# Side-chain replacements in an antibody Fv against a GFA family protein

The surface covered by this antibody Fv combined exposed strands, rich in phenylalanine, with charged loops and a proline-rich C-terminal tail. It belonged to a GFA family protein from Alphaproteobacteria. All structures and binding effects here came from computational prediction, not experiment.

Target: MMPQQQEVYMSDDTVTTGSCLCGNVRYEVTGDPMFAAHCCCTDCQKASGADHITLAFYQETQVAITGELAEYSVTADSGNTNTRIFCPKCGSRLFGRNSAREGVIGVQVGTLDNPKNIKPAAVVYTRNRRDWDVLDENLAAFEGAPPPG

Starting Fv: VH: DVQLQESGPSLVKPSQTLSLTCSVTGDSIKYKMNSWIRKFPGNRLEYMGFVLGILVRYYNPSLKSRISITRDTSKNQYYLDLNSVTTEDTATYYCANGGLKYWGQGTLVTVSA VL: DIVLTQSPATLSVTPGNSVSLSCRASQSVGESLHWYQQKSHESPRLLIKYATKLESGIPSRFSGSGSGTDFTLSINSVETEDFGMYFCQQSYDLPYTFGGGTKLEIK

The predicted pose of the binder on its target:
């Protein structure tokens, strides 16, 4: 990977709270996400029961979690493991990790209480988008995964 | 009104690094695809690559390790570096945003000894 | 890379007549095909996104059709300001690629 100048990280310390449906899991996120996107992949559809999910990616140090969590992992064709993290009591899907992105955690935006500073930048896995699921056509769109960084 | 403007040298010698700046006004680059495209003599367009947020970037394999795209969100600018240029890199260089909706006016860069 | 082939290379037309420009992809790009106009010494101007969707501010005499591999840009009743280069671009797969262009010129 070529060296690159990264944008200035963390320009404010706004805390955003979130939880699962039953309240067993609670979390706080400090600052802005590194990236946010809508994902239409079939695994996300089956795991959530929705037509797509919206994930915001943070450094794990930005997210403080309390409560009991459960995990389900799937190994992708790339050899990377996608781990979906949920409340074992109510089933709410809250977080995700990918083995290729150590130290990064995805937060399912639907579990945030007031996600004022989340601006999705892309739609991924558009090949699996349901015809009735109309998303912002001005977002960057990828048929599959976005290219690796 | 989103406006993009390329800036940098118009003449670069072979083997040097071509460095360009895209200055953006009217919208933030932070959550947009920040792209570079070039047009060769003869009107052939080549997509060079993009950065999108902190985690996502793409470089055309035709440029391999010669290209770097970086950004400074505090200045609302993003940059192209193209290493080890040859005369075949002579082209008009454009920056573009918003899924290639907004384009700069382009800057001609000539690579000549 | 997905190759986009535009035809004809040059199209001569008398203002007031209608024209159609063709873009053919080497493999299906679904609806992820976009059309641009570029006049001399100007930046490209997006006309049509996703094959058929007219961009805000573009005159309604422009329209797009097609999906998969065959796409058409139509200009109904060409006006003098419409002369220039037209090219298609696909966003289906990386690298994004452009067609070679069609020059629309006065007959």
């Amino acid at each position: 990977m070529m060296p690159q100048q990264q944008e200035v990280y963390m320009s404010d310390d706004t805390v955003t709270t979130g939880s699962c449906l039953c309240g067993n899991v609670r979390y706080e996120v400090t600052g802005d996400p590194m990236f946010a996107a809508h994902c239409c992949c079939t695994d996300c559809q089956k795991a959530s029961g929705a037509d797509h999910i919206t994930l915001a990616f943070y450094q794990e140090t930005q997210v403080a979690i309390t409560g009991e969590l459960a995990e389900y992992s799937v190994t992708a064709d790339s050899g990377n493991t996608n781990t979906r993290i949920f409340c074992p009591k109510c089933g709410s899907r809250l977080f995700g990790r990918n083995s290729a992105r150590e130290g990064v955690i995805g937060v399912q935006v639907g579990t945030l209480d007031n996600p004022k500073n989340i601006k999705p930048a892309a739609v991924v896995y558009t090949r699996n988008r349901r015809d009735w699921d109309v998303l912002d056509e001005n977002l960057a769109a990828f048929e599959g995964a976005p290219p690796p960084g | 009104d989103v406006q993009l403007q390329e800036s940098g040298p118009s003449l670069v010698k072979p083997s040097q690094t071509l460095s360009l700046t895209c200055s953006v006004t009217g919208d933030s680059i932070k959550y947009k695809m920040n792209s570079w495209i070039r047009k060769f003599p003869g009107n052939r367009l080549e997509y060079m690559g993009f950065v999108l947020g902190i985690l996502v970037r793409y470089y055309n394999p035709s440029l391999k390790s010669r290209i770097s795209i970086t950004r400074d969100t505090s200045k609302n600018q993003y940059y192209l570096d193209l290493n080890s240029v040859t005369t075949e890199d002579t082209a008009t260089y454009y920056c573009a945003n918003g899924g290639l909706k907004y384009w700069g006016q382009g800057t001609l860069v000539t690579v000549s000894a | 890379d997905i190759v986009l082939t535009q035809s004809p290379a040059t199209l001569s037309v008398t203002p007031g007549n209608s024209v159609s420009l063709s873009c053919r992809a080497s493999q299906s790009v679904g609806e992820s095909l976009h059309w641009y106009q570029q006049k001399s010494h100007e930046s490209p101007r997006l006309l049509i996104k996703y094959a058929t969707k007219l961009e805000s501010g573009i005159p309604s005499r422009f329209s797009g059709s097609g999906s998969g591999t065959d796409f058409t840009l139509s200009i109904n009743s060409v006006e003098t300001e419409d002369f220039g280069m037209y090219f298609c671009q696909q966003s289906y797969d990386l690298p994004y690629t452009f067609g070679g262009g069609t020059k629309l010129e006065i007959k």

H: and L: mark the binder's heavy and light chains, each numbered sequentially, and unprefixed residues are the target's. Each round was compared with the parent, the best design up to that point.

## Round 1: H:Y59F

H:Y59, in CDR-H2, had no stable contact with the target. The prediction was that H:Y59F likely left complex formation about the same. Phenylalanine made no stable contact either, suggesting that the hydroxyl mattered little. The parent stayed.

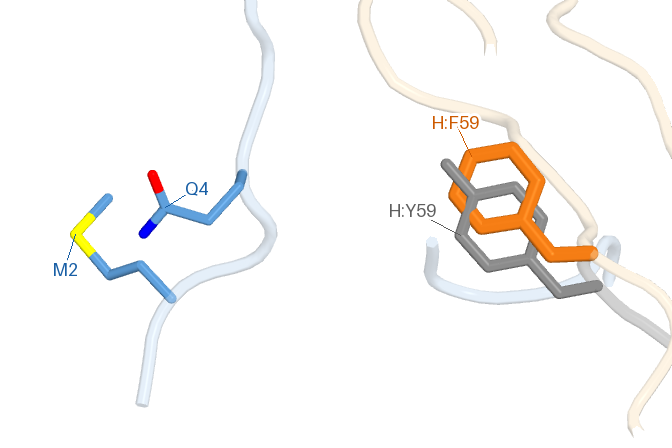
H:Y59F with target M2 and Q4, showing the old side chain in gray, the new one in orange and target residues in blue. The close-ups each come from a single predicted structure, whose polar contacts are dashed; only those that persist from model to model count as bonds in the text.

## Round 2: H:L52P/H:L55F

In CDR-H2, H:L52 rested against F35, A121 and F142, and H:L55 against M34, F35 and F57. If I had to sum up the prediction, it'd be much worse. No reliable complex emerged, and the pair was dropped. Proline may have distorted the loop, or phenylalanine crowded the hydrophobic patch.

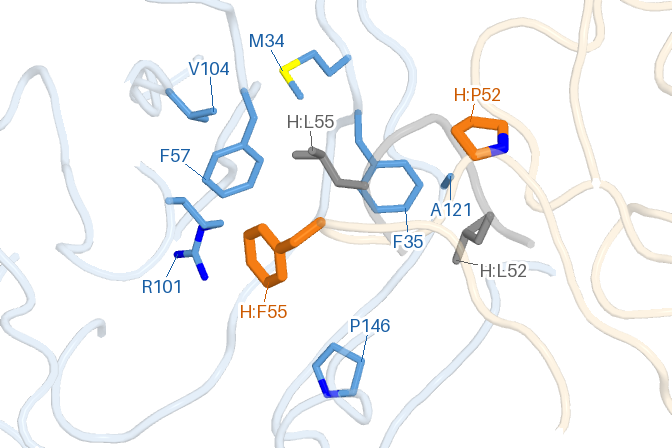
H:L52P/H:L55F with target M34, F35, F57 and A121.

## Round 3: H:V56Y/H:Y58V

H:V56 lay against F35, P146 and P147, while H:Y58 also met P147. For this variant, predicted binding deteriorated sharply. The model could not place the Fv with confidence. Aromatic rings stack well on proline, so moving the tyrosine may have removed a useful surface while overfilling the valine's space. Neither replacement was kept.

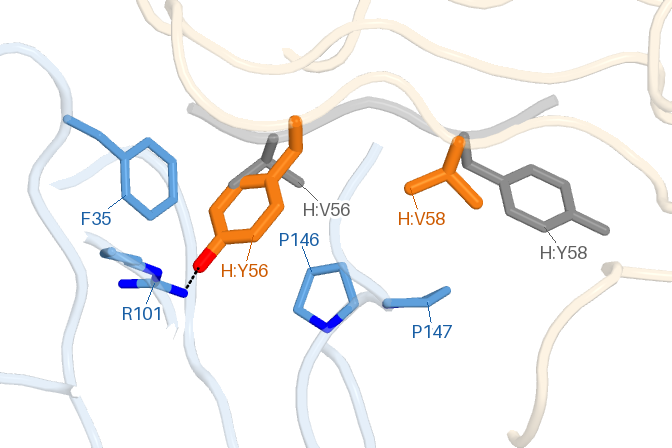
H:V56Y/H:Y58V with target F35, P146 and P147.

## Round 4: L:Y50M

L:Y50, in CDR-L2, only grazed E137, L139 and A141. Think of L:Y50M as a predicted downgrade to binding. Methionine found no lasting contact, and neighboring L:K49 lost its packing against E137 and hydrogen bond to N138. The ring may have helped position that lysine. Tyrosine stayed.

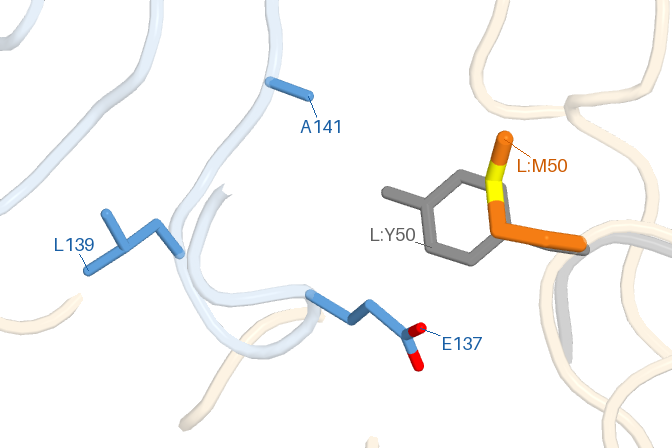
L:Y50M with target E137, L139 and A141.

## Round 5: H:I54T/H:Y58G

H:I54 touched M34 and shared a backbone hydrogen bond with it, while H:Y58 covered P147. With this pair on the binder, computed binding was far down against the parent. No dependable binding geometry came out, and the pair was discarded. Both replacements removed nonpolar surface, and glycine may also have loosened the loop.

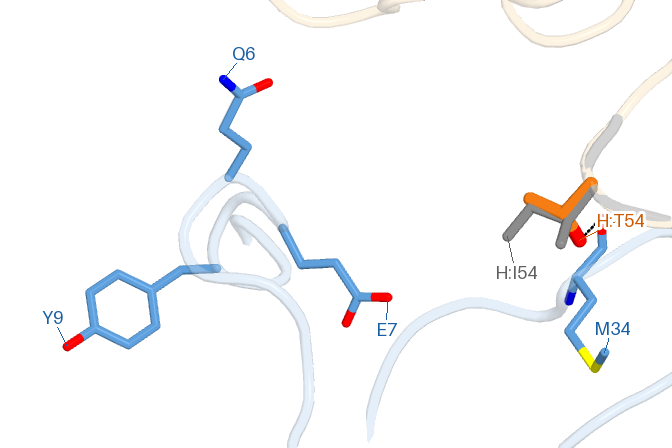
H:I54T with target E7, Y9 and M34.

## Round 6: L:L94F

L:L94, in CDR-L3, sat against P147. By the model's estimate, L:L94F likely disfavored complex formation. Phenylalanine reached F142 as well as P147, but H:V56 lost P147 and L:K49 stopped packing against E137. The larger ring perhaps gained its contact at the expense of the overall fit. Leucine remained.

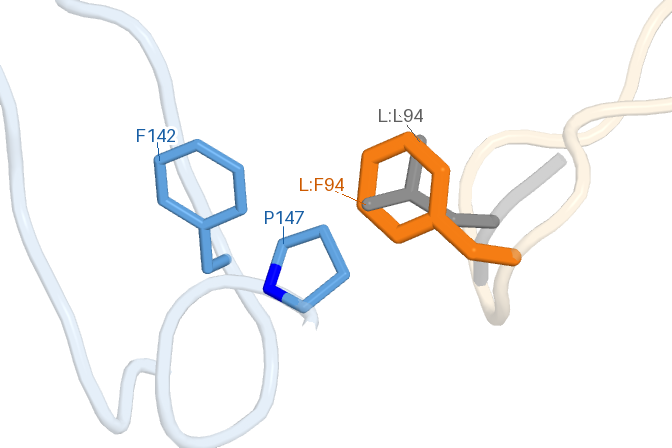
L:L94F with target F142 and P147.

## Round 7: H:R57K

H:R57 hydrogen-bonded to Q4 and leaned on the terminal G149. In a word, the prediction was neutral. Lysine kept G149 but lost Q4, so that hydrogen bond seemed dispensable. The parent was unchanged.

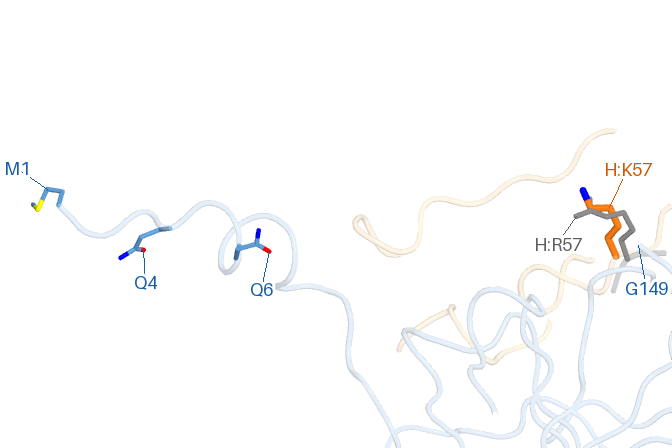
H:R57K with target Q4 and G149.

## Round 8: H:M33I/L:K49N

H:M33, in CDR-H1, contacted A140 and F142. The framework residue L:K49 packed against E137, formed a salt bridge with it and hydrogen-bonded to N138. For this variant, modelled binding fell steeply. The complex became too uncertain to interpret, and the pair was abandoned. Branched isoleucine may have fitted poorly, and asparagine lacks lysine's reach and charge, but their effects could not be separated.

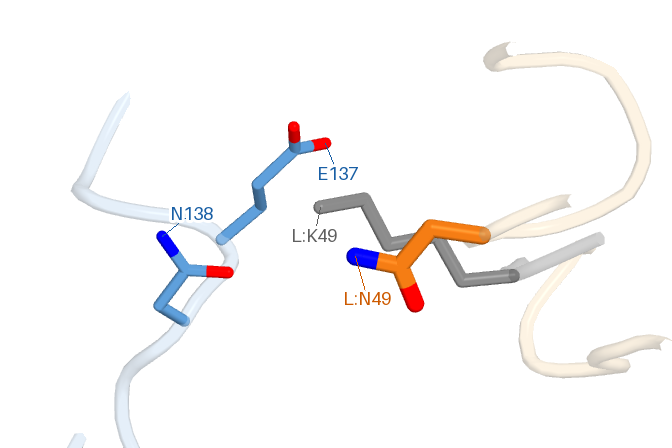
L:K49N with target E137 and N138.

## Round 9: H:G99P

H:G99, in the short CDR-H3, made no persistent target contact. Think of H:G99P as an upgrade to predicted binding. Proline settled against L139 and A140, plausibly adding nonpolar contact while stiffening the loop. This variant became the parent.

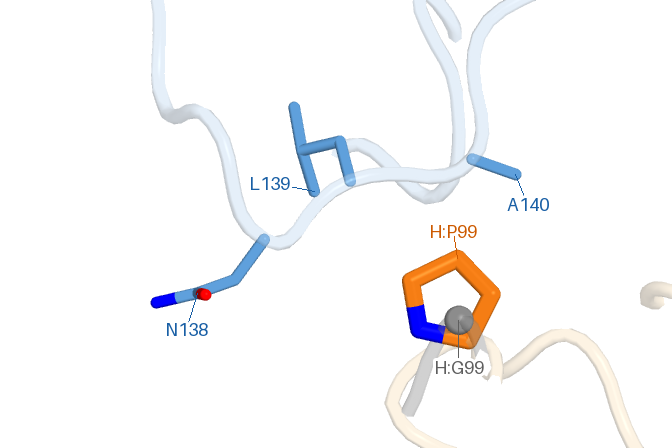
H:G99P with target N138, L139 and A140.

## Round 10: H:Y31F/H:L52V

H:Y31, in CDR-H1, lay along K119, and H:L52 spanned F35, A121 and F142. This pair put predicted binding below the parent's. H:F31 still met K119, but H:V52 retained only F35. H:P99 traded A140 for N138, and H:K30 gained packing against D32. Valine's shorter reach was a plausible cause, although the missing hydroxyl could have contributed. Both replacements were dropped.

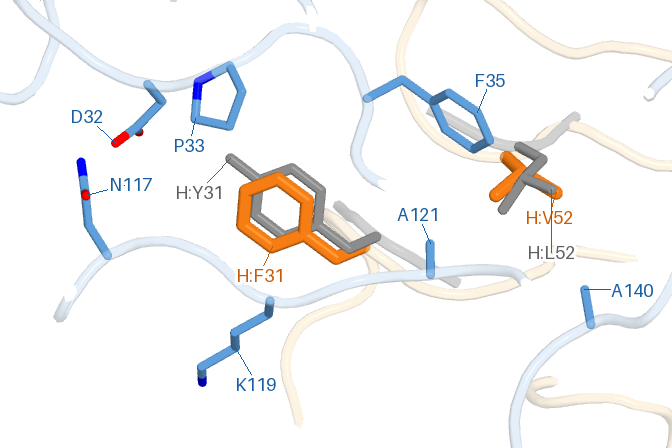
H:Y31F/H:L52V with target F35, K119 and A121.

## Round 11: H:G53S/H:R57I

H:G53 only brushed M34 and F35, and in this parent H:R57 contacted just G149. Together, the replacements were predicted to favor complex formation. Serine nestled against F35 and isoleucine kept G149, although H:I54 lost its backbone hydrogen bond to M34 and H:L55 lost F35. Serine may have filled a small gap, or β-branched isoleucine steadied the strand. Both were carried forward.

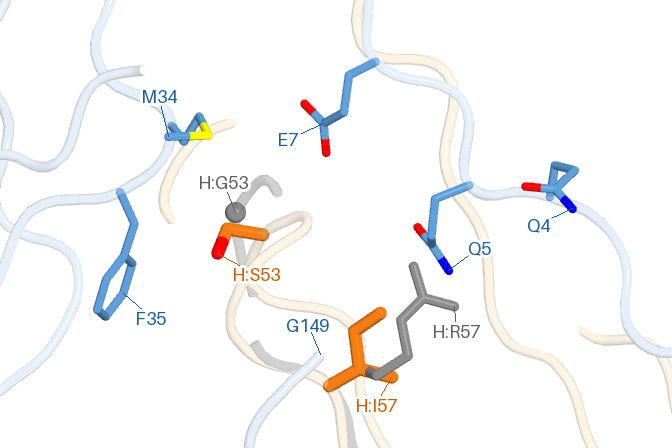
H:G53S/H:R57I with target M34, F35 and G149.

## Round 12: H:V51F/H:I54V

H:V51 had no regular target contact, while H:I54 rested on M34. My one-word summary of the prediction would be better. H:F51 also stayed clear of the target, and H:V54 kept M34, so the contacts did not explain the gain. An internal adjustment of CDR-H2 was one possibility. The pair joined the parent.

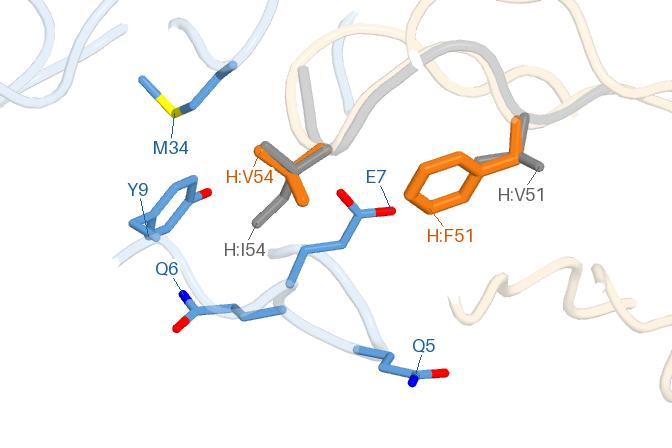
H:V51F/H:I54V with target E7, Y9 and M34.

## Round 13: H:L55W/H:V56I

H:L55 now touched M34, F57 and V104 and had a backbone hydrogen bond to G149. H:V56 met F35, P146 and P147. For this variant, binding probably deteriorated, according to the model. Both larger residues kept those contacts, but H:V54 lost M34, suggesting that extra bulk displaced the loop tip. The parent stayed.

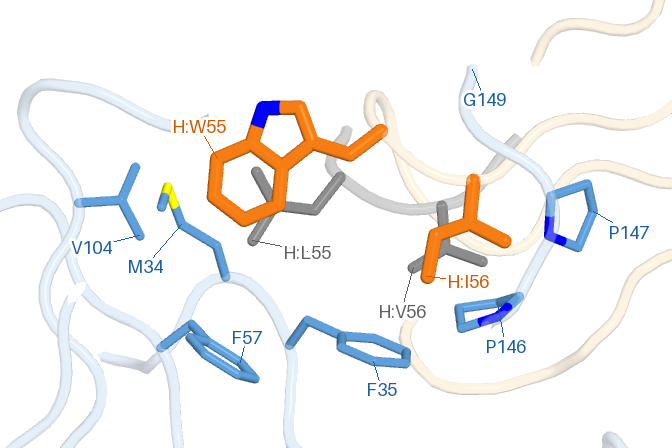
H:L55W/H:V56I with target M34, F35, F57, V104 and P147.

## Round 14: H:Y58I/L:Y50Q

H:Y58 covered P147, and L:Y50 by now packed against E137. Think of this pair as a major downgrade to computed binding. Isoleucine still touched P147, but glutamine had no stable partner. H:F50 and H:V56 lost P147 and H:L55 lost its bond to G149, while L:S32 gained a hydrogen bond to E143. Removing the rings apparently loosened the hold on the tail, so neither replacement was retained.

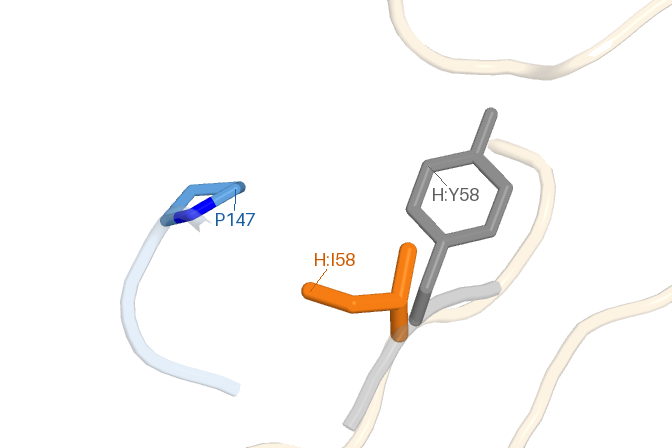
H:Y58I with target P147.

## Round 15: H:F50I/H:L55Y

H:F50 bridged F142 and P147, while H:L55 sat against M34, F57 and V104. With this pair, predicted binding was far down against the parent. Isoleucine lost both partners. Tyrosine kept M34 and the backbone bond to G149 and hydrogen-bonded to Q59, but gave up F57 and V104.

Elsewhere, H:M33 lost F142, H:V54 lost M34 and L:K49 lost N138, while H:P99 picked up N138. A new polar contact seemingly could not repay so much lost hydrophobic packing, and the pair was dropped.

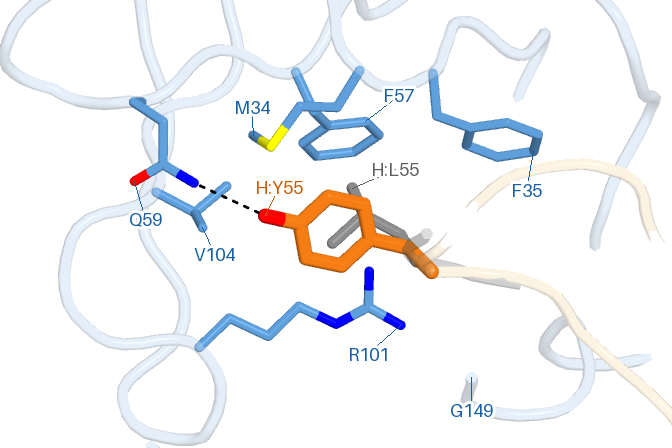
H:L55Y with target M34, F57, Q59 and V104.

## The final design

The best design was the round 12 variant, carrying H:V51F/H:G53S/H:I54V/H:R57I/H:G99P. It had a confidently modelled interface and was predicted to bind far better than the starting Fv.

Final Fv: VH: DVQLQESGPSLVKPSQTLSLTCSVTGDSIKYKMNSWIRKFPGNRLEYMGFFLSVLVIYYNPSLKSRISITRDTSKNQYYLDLNSVTTEDTATYYCANGPLKYWGQGTLVTVSA VL: DIVLTQSPATLSVTPGNSVSLSCRASQSVGESLHWYQQKSHESPRLLIKYATKLESGIPSRFSGSGSGTDFTLSINSVETEDFGMYFCQQSYDLPYTFGGGTKLEIK

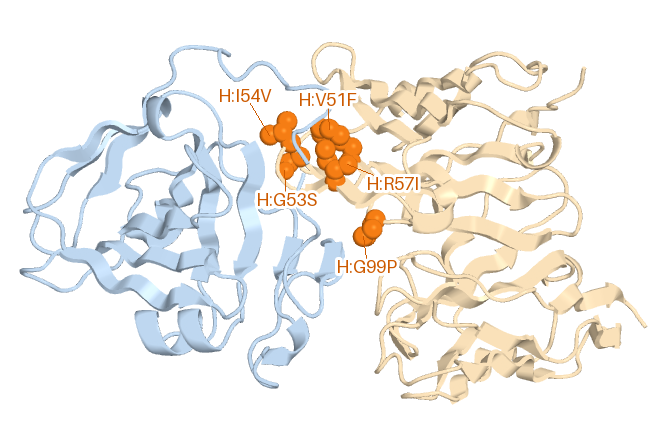
The final complex, with the target in pale blue, the binder in pale orange and side chains that differ from the start as orange spheres.

## What this target wants from a binder

The predictions favored a closely fitted hydrophobic center, mostly from CDR-H2. Aliphatic H:L52, H:V54, H:L55 and H:V56, with small H:S53, covered the patch around M34, F35 and F57. Aromatic H:F50 and H:Y58, joined by L:L94, held P147, while H:M33 met A140 and F142. Proline at H:99 against L139 and A140 was the only gain isolated to one replacement.

At the edges, the favored design placed H:K30 beside D32, H:Y31 along K119, L:K49 at N138, and L:Y50 and L:K53 against E137. H:59 tolerated phenylalanine, and H:57 did not need a positive charge.

The predictions argued against phenylalanine at L:94 and against removing the ring at L:50. They also disfavored aromatics at H:55, enlarging H:56, shortening H:52 and losing the rings at H:50 or H:58, although that evidence came only from paired replacements. Overall, they favored filling small gaps while preserving the packing around them.